The target was a phage protein.

Target sequence: MSMEDMQEEIELWEINTQSFTVFNSMSTQWRTGMGGATGLDYAVLPVVMELLDVEQDDRKRVFGDVRLMEQEALDTMADARD

Starting antibody Fv, with the heavy and light chains each numbered sequentially: VH: QVQLQESGPGLVKPSETLSLTCTVSGFSVSSNSWHWVRQAPGKGLEWLGVIISEDLYDYNTPFTSRLTISVDTSKNQFSLKLSSVTAADTAVYYCARADNGAFDHWGQGTLVTVSS VL: EIVLTQSPDFQSVTPKEKVTITCRASQSVGNNLHWYQQKPDQSPKLLIKHASTLQSGIPSRFSGSGSGTDFTLTINSLEAEDAATYYCQQTTSALWTFGQGTKLEIK

This is the structural model for those sequences.
Amino acid sequence: MSMEDMQEEIELWEINTQSFTVFNSMSTQWRTGMGGATGLDYAVLPVVMELLDVEQDDRKRVFGDVRLMEQEALDTMADARD
Amino acid sequence: QVQLQESGPGLVKPSETLSLTCTVSGFSVSSNSWHWVRQAPGKGLEWLGVIISEDLYDYNTPFTSRLTISVDTSKNQFSLKLSSVTAADTAVYYCARADNGAFDHWGQGTLVTVSS
Amino acid sequence: EIVLTQSPDFQSVTPKEKVTITCRASQSVGNNLHWYQQKPDQSPKLLIKHASTLQSGIPSRFSGSGSGTDFTLTINSLEAEDAATYYCQQTTSALWTFGQGTKLEIK
Repeated sequence: MSMEDMQEEIELWEINTQSFTVFNSMSTQWRTGMGGATGLDYAVLPVVMELLDVEQDDRKRVFGDVRLMEQEALDTMADARD
Repeated sequence: QVQLQESGPGLVKPSETLSLTCTVSGFSVSSNSWHWVRQAPGKGLEWLGVIISEDLYDYNTPFTSRLTISVDTSKNQFSLKLSSVTAADTAVYYCARADNGAFDHWGQGTLVTVSS
Repeated sequence: EIVLTQSPDFQSVTPKEKVTITCRASQSVGNNLHWYQQKPDQSPKLLIKHASTLQSGIPSRFSGSGSGTDFTLTINSLEAEDAATYYCQQTTSALWTFGQGTKLEIK
């Protein structure tokens, strides 16, 4: 692993930290059905983004990132049940 | 089944602090979002604010300086404090649970009168 | 702030007739609009969520339609027990707001 590779990895962490923090702040907002978690309660996402100082210009990107993280989490939960 | 019930004093003197507690049963206050809504006599519904977790809460603009919403997970309760009350704060106060934005469960409501 | 304006403020209605209540948002709320019924001295009761989805346990004579800025609650054959005040609510932004209410009375 070169010094260039380490610097690029640090930059990816910095770029993703805000979206990951927003996703983690949604951890109490999983909706559940008879078969387990069904997805996040997105009605509170604007409140979470505002409280975490997500700039207006970034909110579409952060929303998209949260949806990706949600799908990964749902896939993981489904695999663990099988 | 989820049930919410408001409790607290029904009479509060002007300039003092209005304090209410919502007791949640049949569901954990650590999940979902929890809200306060009030209704002045003969008037419409007014959203006061939300608590999402111990560190995540937000208030309707007119109340940002006077309102505190908090949660006590050990008692499965969340609470409202409204400071420096006047007669304009006389209302029925409701606690409610949101599910994807819709208030699907409400407390019975408690009237708080601000009077000397 | 998103302002929700309901029409009419008040309506005296005859049983078995069709009743229509409108809610207009000051800016688009997508389908994040919900309807509540409140009878005297009672808590609000959720009728319709996300513009058009009927809440479990609500009679099928209630229906909702619309998206964006213009929404309608319809009671197709009014029952005497439907005398109440009706509120719309939006949950698109961080600030949740209600309409001013529409009161229905039985003639």

Every structure and binding outcome described here was predicted by computation, and none was measured.

## Step 1: heavy S33F

The predicted effect of heavy S33F on binding was detrimental. In CDR-H1, the serine had only grazed target Q29 and V44, and with phenylalanine there the complex could not be modelled with confidence. The small polar side chain may have mattered more than its sparse contacts suggested. The starting design remained the current lead.

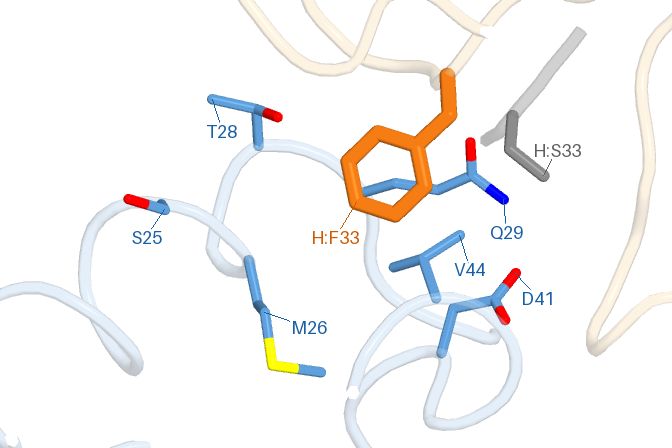
Heavy S33F, with the old side chain in gray, the new one in orange and target residues, including Q29 and V44, in blue. Only one of the repeated predictions is pictured each time, with dashes for its possible hydrogen bonds; the text counts only contacts that most of the models share.

## Step 2: heavy I52Q

Model output for heavy I52Q: impaired binding to the target. This CDR-H2 isoleucine had rested against target Q29 and V47 and made a backbone hydrogen bond to target T28. The variant gave no reliable pose, but a polar amide was plausibly a poor substitute for hydrocarbon beside a valine. I52 was kept.

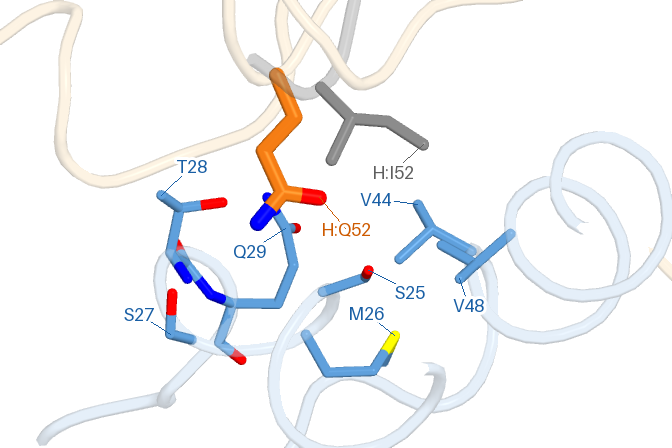
Heavy I52Q laid onto the earlier design's pose, with target residues including T28, Q29 and V44.

## Step 3: heavy A98K

Heavy A98K, applied to the current lead, yielded a looser predicted binder. The alanine, in CDR-H3, had made marginal contact with target D41. Lysine could in principle pair with that acid, but no dependable placement emerged to support this. There may have been too little room for a long charged side chain, and the mutation was dropped.

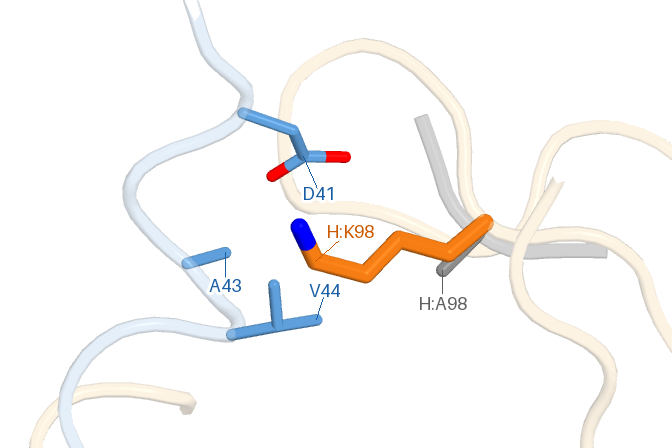
Heavy A98K laid onto the earlier design's pose, with target D41, A43 and V44.

## Step 4: heavy S31G

The computed effect of heavy S31G on binding was unfavorable. The CDR-H1 serine had just brushed target T28, and the binding mode of the glycine variant was uncertain. So faint a contact did not explain the decline, though glycine may have loosened the loop. The current lead was unchanged.

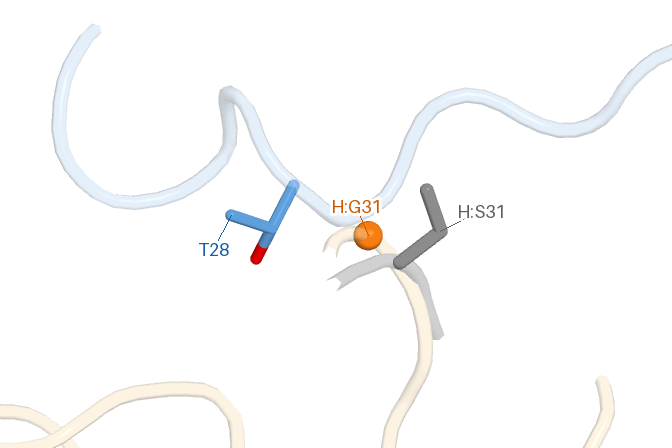
Heavy S31G overlaid on the earlier design's pose, with target T28.

## Step 5: heavy N100I

For heavy N100I, the model indicated impaired binding. In CDR-H3, the asparagine had lain against target R31 and formed a backbone hydrogen bond to target D41. The isoleucine variant could not be placed reliably. A hydrophobic side chain that branches close to the backbone may have suited neither the loop's shape nor its charged neighbors. N100 stayed.

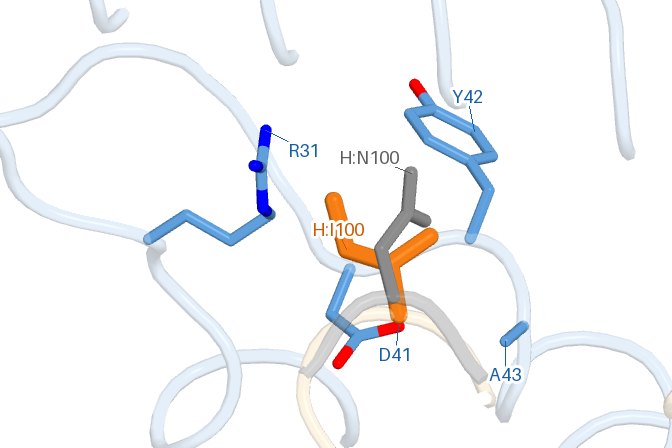
Heavy N100I laid onto the earlier design's pose, with target R31, D41, Y42 and A43.

## Step 6: heavy S30G

Heavy S30G produced a binder expected to hold the target more loosely. This CDR-H1 serine had scarcely reached target T28, and the variant had no trustworthy pose, so the contacts offered little explanation. As at heavy position 31, added backbone flexibility was a possible cost. The mutation was not kept.

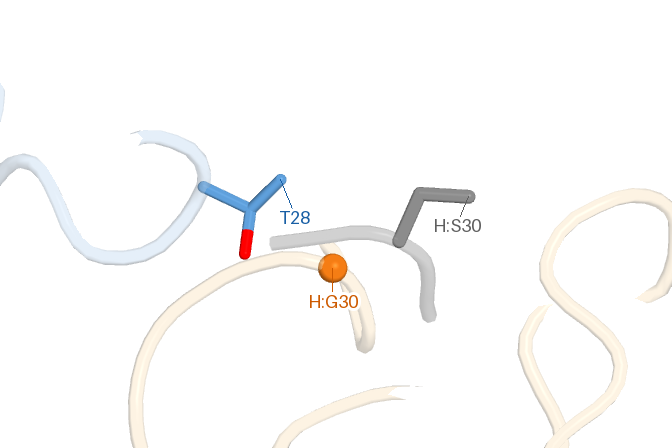
Heavy S30G, shown with target T28.

## Step 7: heavy D58Y

The predicted effect of heavy D58Y on binding was strongly favorable. The CDR-H2 aspartate had touched target L51 while holding its negative charge close to target E50. Tyrosine removed that pairing of like charges and lay across both V47 and L51 on the target helix. Heavy I52 also gained contact with target V44.

Relief of repulsion and better coverage of a hydrophobic patch probably both contributed. This variant became the current lead.

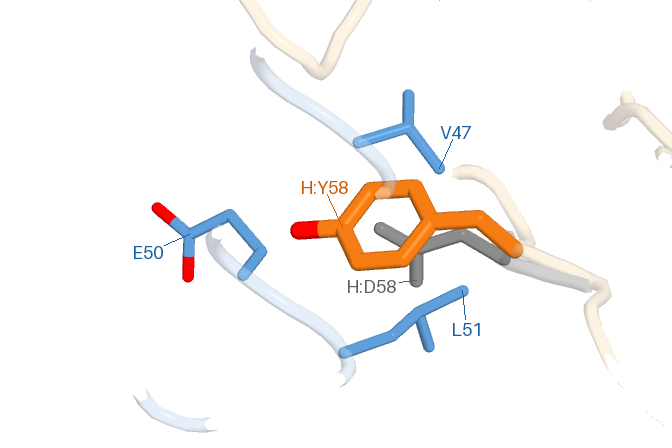
Heavy D58Y, shown with target V47, E50 and L51.

## Step 8: heavy Y58V

Model output for heavy Y58V: severely impaired binding to the target. Where tyrosine had covered target V47 and L51, valine left the complex without a convincing pose. Being uncharged and hydrophobic was apparently insufficient, perhaps because valine lacked the reach and broad face of the ring. Y58 was retained.

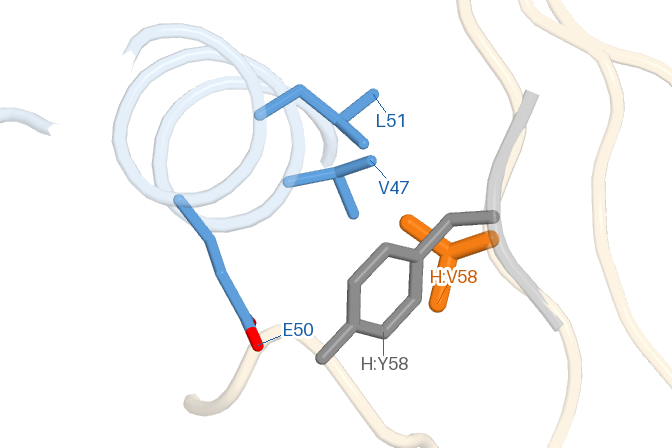
Heavy Y58V, shown with target V47, E50 and L51.

## Step 9: heavy Y58N

Heavy Y58N, applied to the current lead, yielded a far looser binder in the prediction. The tyrosine's packing against target V47 and L51 shrank to a glancing contact with V47, and heavy I52 lost its backbone hydrogen bond to target T28. Asparagine resembles an uncharged aspartate, so this suggested that the gain in step 7 owed much to the ring itself, beyond removal of the charge. Tyrosine stayed.

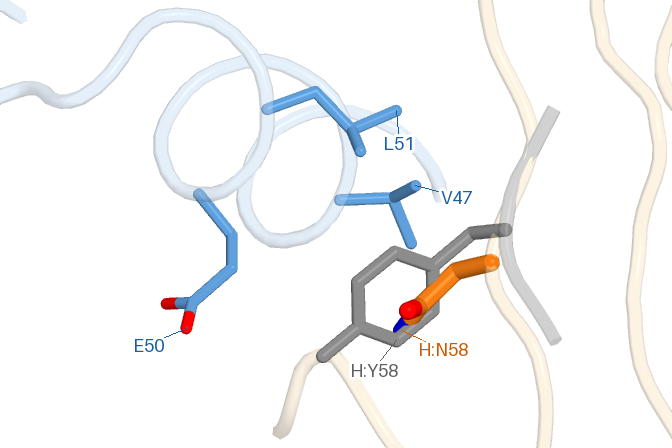
Heavy Y58N, shown with target V47, E50 and L51.

## Step 10: light W96V

The modelled effect of light W96V on binding was strongly detrimental. The CDR-L3 tryptophan had sat against target A43, and no reliable arrangement was found with valine. Because alanine protrudes so little, the binder probably had to supply the bulk to close the interface there. The tryptophan may also have supported neighboring loops, and it was kept.

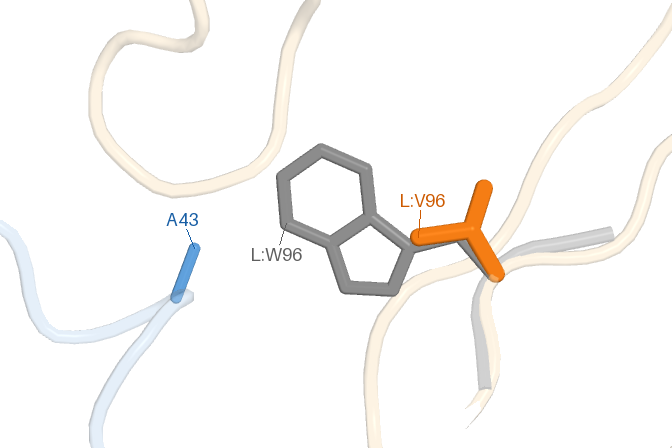
Light W96V, shown with target A43.

## Step 11: heavy N100V

For heavy N100V, the model returned greatly impaired binding. Valine preserved both the packing against target R31 and the backbone hydrogen bond to target D41, so the contacts did not account for the drop. Valine and the earlier isoleucine are both hydrophobic and beta-branched, which pointed to backbone strain or a poor match to polar surroundings. The current lead stood.

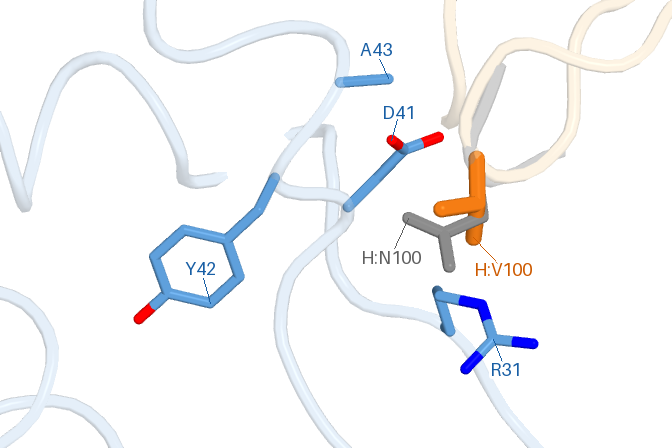
Heavy N100V, shown with target R31, D41, Y42 and A43.

## Step 12: heavy S33A

Heavy S33A gave a much looser predicted binder. The serine's contacts with target Q29 and V44 had been faint, yet the alanine variant could not be positioned with confidence. Alanine differs only by lacking the hydroxyl, which implied a role for that group, possibly in organizing the binder's own loops. The mutation was discarded.

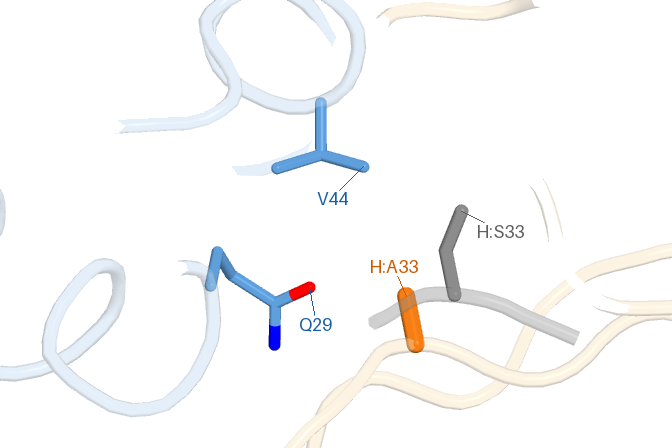
Heavy S33A, shown with target Q29 and V44.

## Step 13: heavy N100D

The predicted effect of heavy N100D on binding was about neutral. Aspartate kept the packing against target R31 and the backbone hydrogen bond to target D41, and it added a salt bridge with R31. It also brought a like charge near D41, while heavy I52 lost its backbone hydrogen bond to target T28. The gains and costs may have cancelled, and the current lead kept N100.

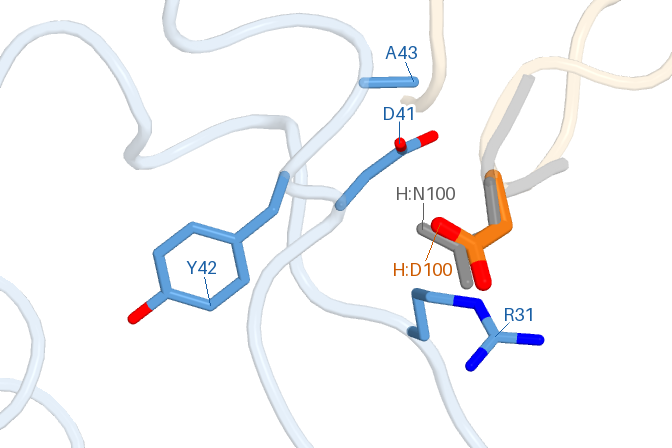
Heavy N100D, shown with target R31, D41, Y42 and A43.

## Step 14: heavy N32Y

Model output for heavy N32Y: improved binding to the target. The CDR-H1 asparagine had made a backbone-to-backbone hydrogen bond with target T28 and a backbone hydrogen bond to target Q29. Tyrosine preserved both and added packing against target R31, a contact that heavy N100 gave up. Heavy Y58 also came to rest against target E50.

An aromatic ring offers a broad surface for an arginine side chain, which may explain the gain. The variant, carrying heavy N32Y+D58Y, became the current lead.

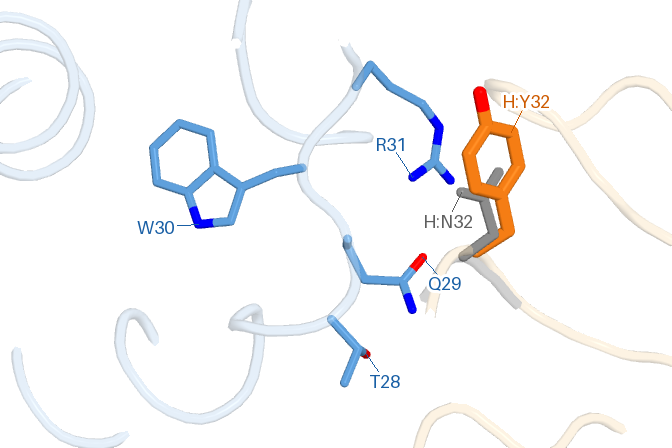
Heavy N32Y, shown with target T28, Q29, W30 and R31.

## Step 15: heavy Y57S

Heavy Y57S, applied to the current lead, yielded a tighter predicted binder. Tyrosine and serine alike only skimmed target L51 from this CDR-H2 position, so the contacts left the improvement unexplained. A smaller residue may have let the flanking heavy L56 and Y58 settle more comfortably. The mutation was carried forward, making heavy N32Y+Y57S+D58Y the current lead.

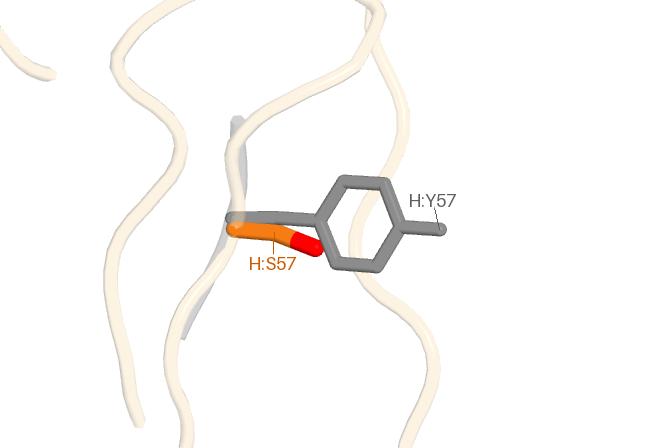
Heavy Y57S, with no target residue close enough to be drawn.

## Step 16: heavy Y32K

The computed effect of heavy Y32K on binding was strongly detrimental. Lysine retained the backbone hydrogen bond to target Q29 but lost the one with T28, along with the packing against R31. Heavy D99 lost its salt bridge with target R31, and heavy N100 shifted its packing from target D41 to R31. A positive charge beside the arginine probably disturbed this whole network. Y32 was kept.

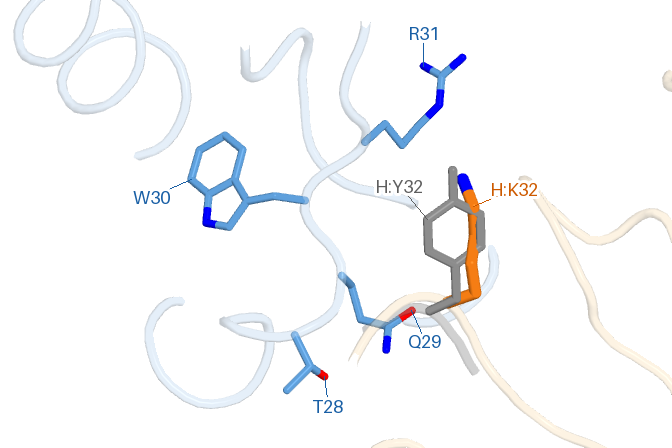
Heavy Y32K, shown with target T28, Q29, W30 and R31.

## Step 17: heavy S33G

For heavy S33G, the model indicated impaired binding. Serine had lightly touched target Q29, R31 and V44, whereas glycine grazed only Q29, and heavy N100 no longer packed against target D41. Phenylalanine, alanine and glycine had now all fared worse than serine, consistent with a need for its small hydroxyl-bearing side chain. The current lead was unchanged.

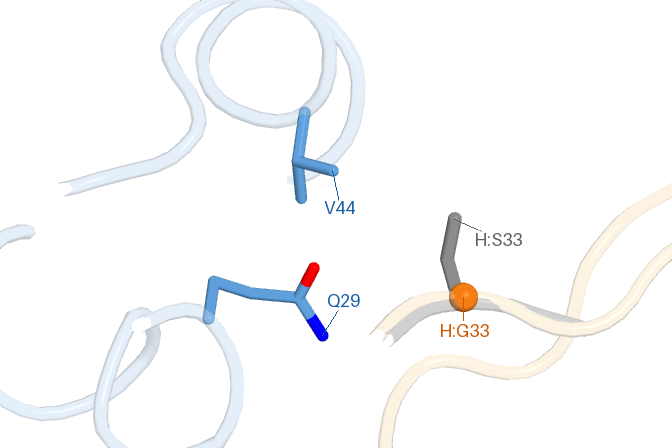
Heavy S33G, shown with target Q29 and V44.

## Step 18: heavy N100G

Heavy N100G yielded a binder predicted to be roughly equivalent to the current lead. Glycine gave up the packing against target D41 but kept the backbone hydrogen bond to it, and light W96 gained contact with target V44.

Asparagine, aspartate and glycine all readily adopt turn conformations that are difficult for valine and isoleucine. Backbone geometry was therefore a plausible explanation for the whole series at this position. The mutation was not carried forward.

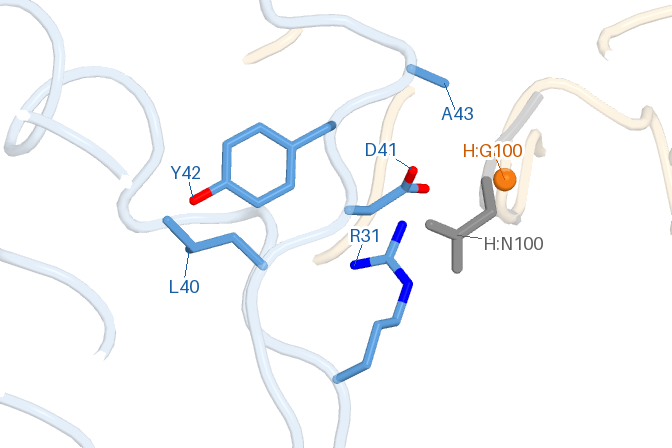
Heavy N100G, shown with target residues including R31, D41 and A43.

## The final design and what the target favored

The best design was the lead from step 15, heavy N32Y+Y57S+D58Y. Its predicted binding was far better than that of the starting design, and its interface was modelled with confidence.

Final sequence: VH: QVQLQESGPGLVKPSETLSLTCTVSGFSVSSYSWHWVRQAPGKGLEWLGVIISEDLSYYNTPFTSRLTISVDTSKNQFSLKLSSVTAADTAVYYCARADNGAFDHWGQGTLVTVSS VL: EIVLTQSPDFQSVTPKEKVTITCRASQSVGNNLHWYQQKPDQSPKLLIKHASTLQSGIPSRFSGSGSGTDFTLTINSLEAEDAATYYCQQTTSALWTFGQGTKLEIK

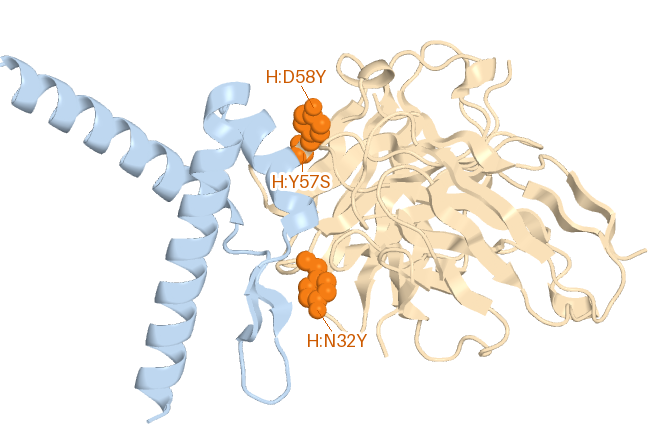
The whole final complex, with the target in pale blue, the binder in pale orange and the side chains of heavy N32Y+Y57S+D58Y as orange spheres.

The predictions favored broad hydrophobic coverage of the target's helical surface. A large aromatic side chain at heavy 58, lying against target V47, E50 and L51, gave the biggest gain. Heavy I52 against target V44 and light W96 against target A43 were preferred to a polar and a smaller replacement, respectively. Heavy V50, heavy L56 and light A94 completed this surface but were not varied.

Around target T28, Q29, R31 and D41, the predictions favored keeping the backbone hydrogen bonds and flanking R31 with an aromatic ring at heavy 32 and the salt bridge from heavy D99. Heavy 100 accepted the turn-compatible asparagine, aspartate or glycine. Small residues were preferred at several positions with little direct contact: serine at heavy 30, 31, 33 and 57, and alanine at heavy 98.

The choices to avoid, according to the predictions, were an acidic or short side chain at heavy 58, lysine at heavy 32 or 98, and beta-branched hydrophobic residues at heavy 100. The same held for glutamine at heavy 52, loss of bulk at light 96, glycine in place of the CDR-H1 serines tested, and loss of the hydroxyl at heavy 33.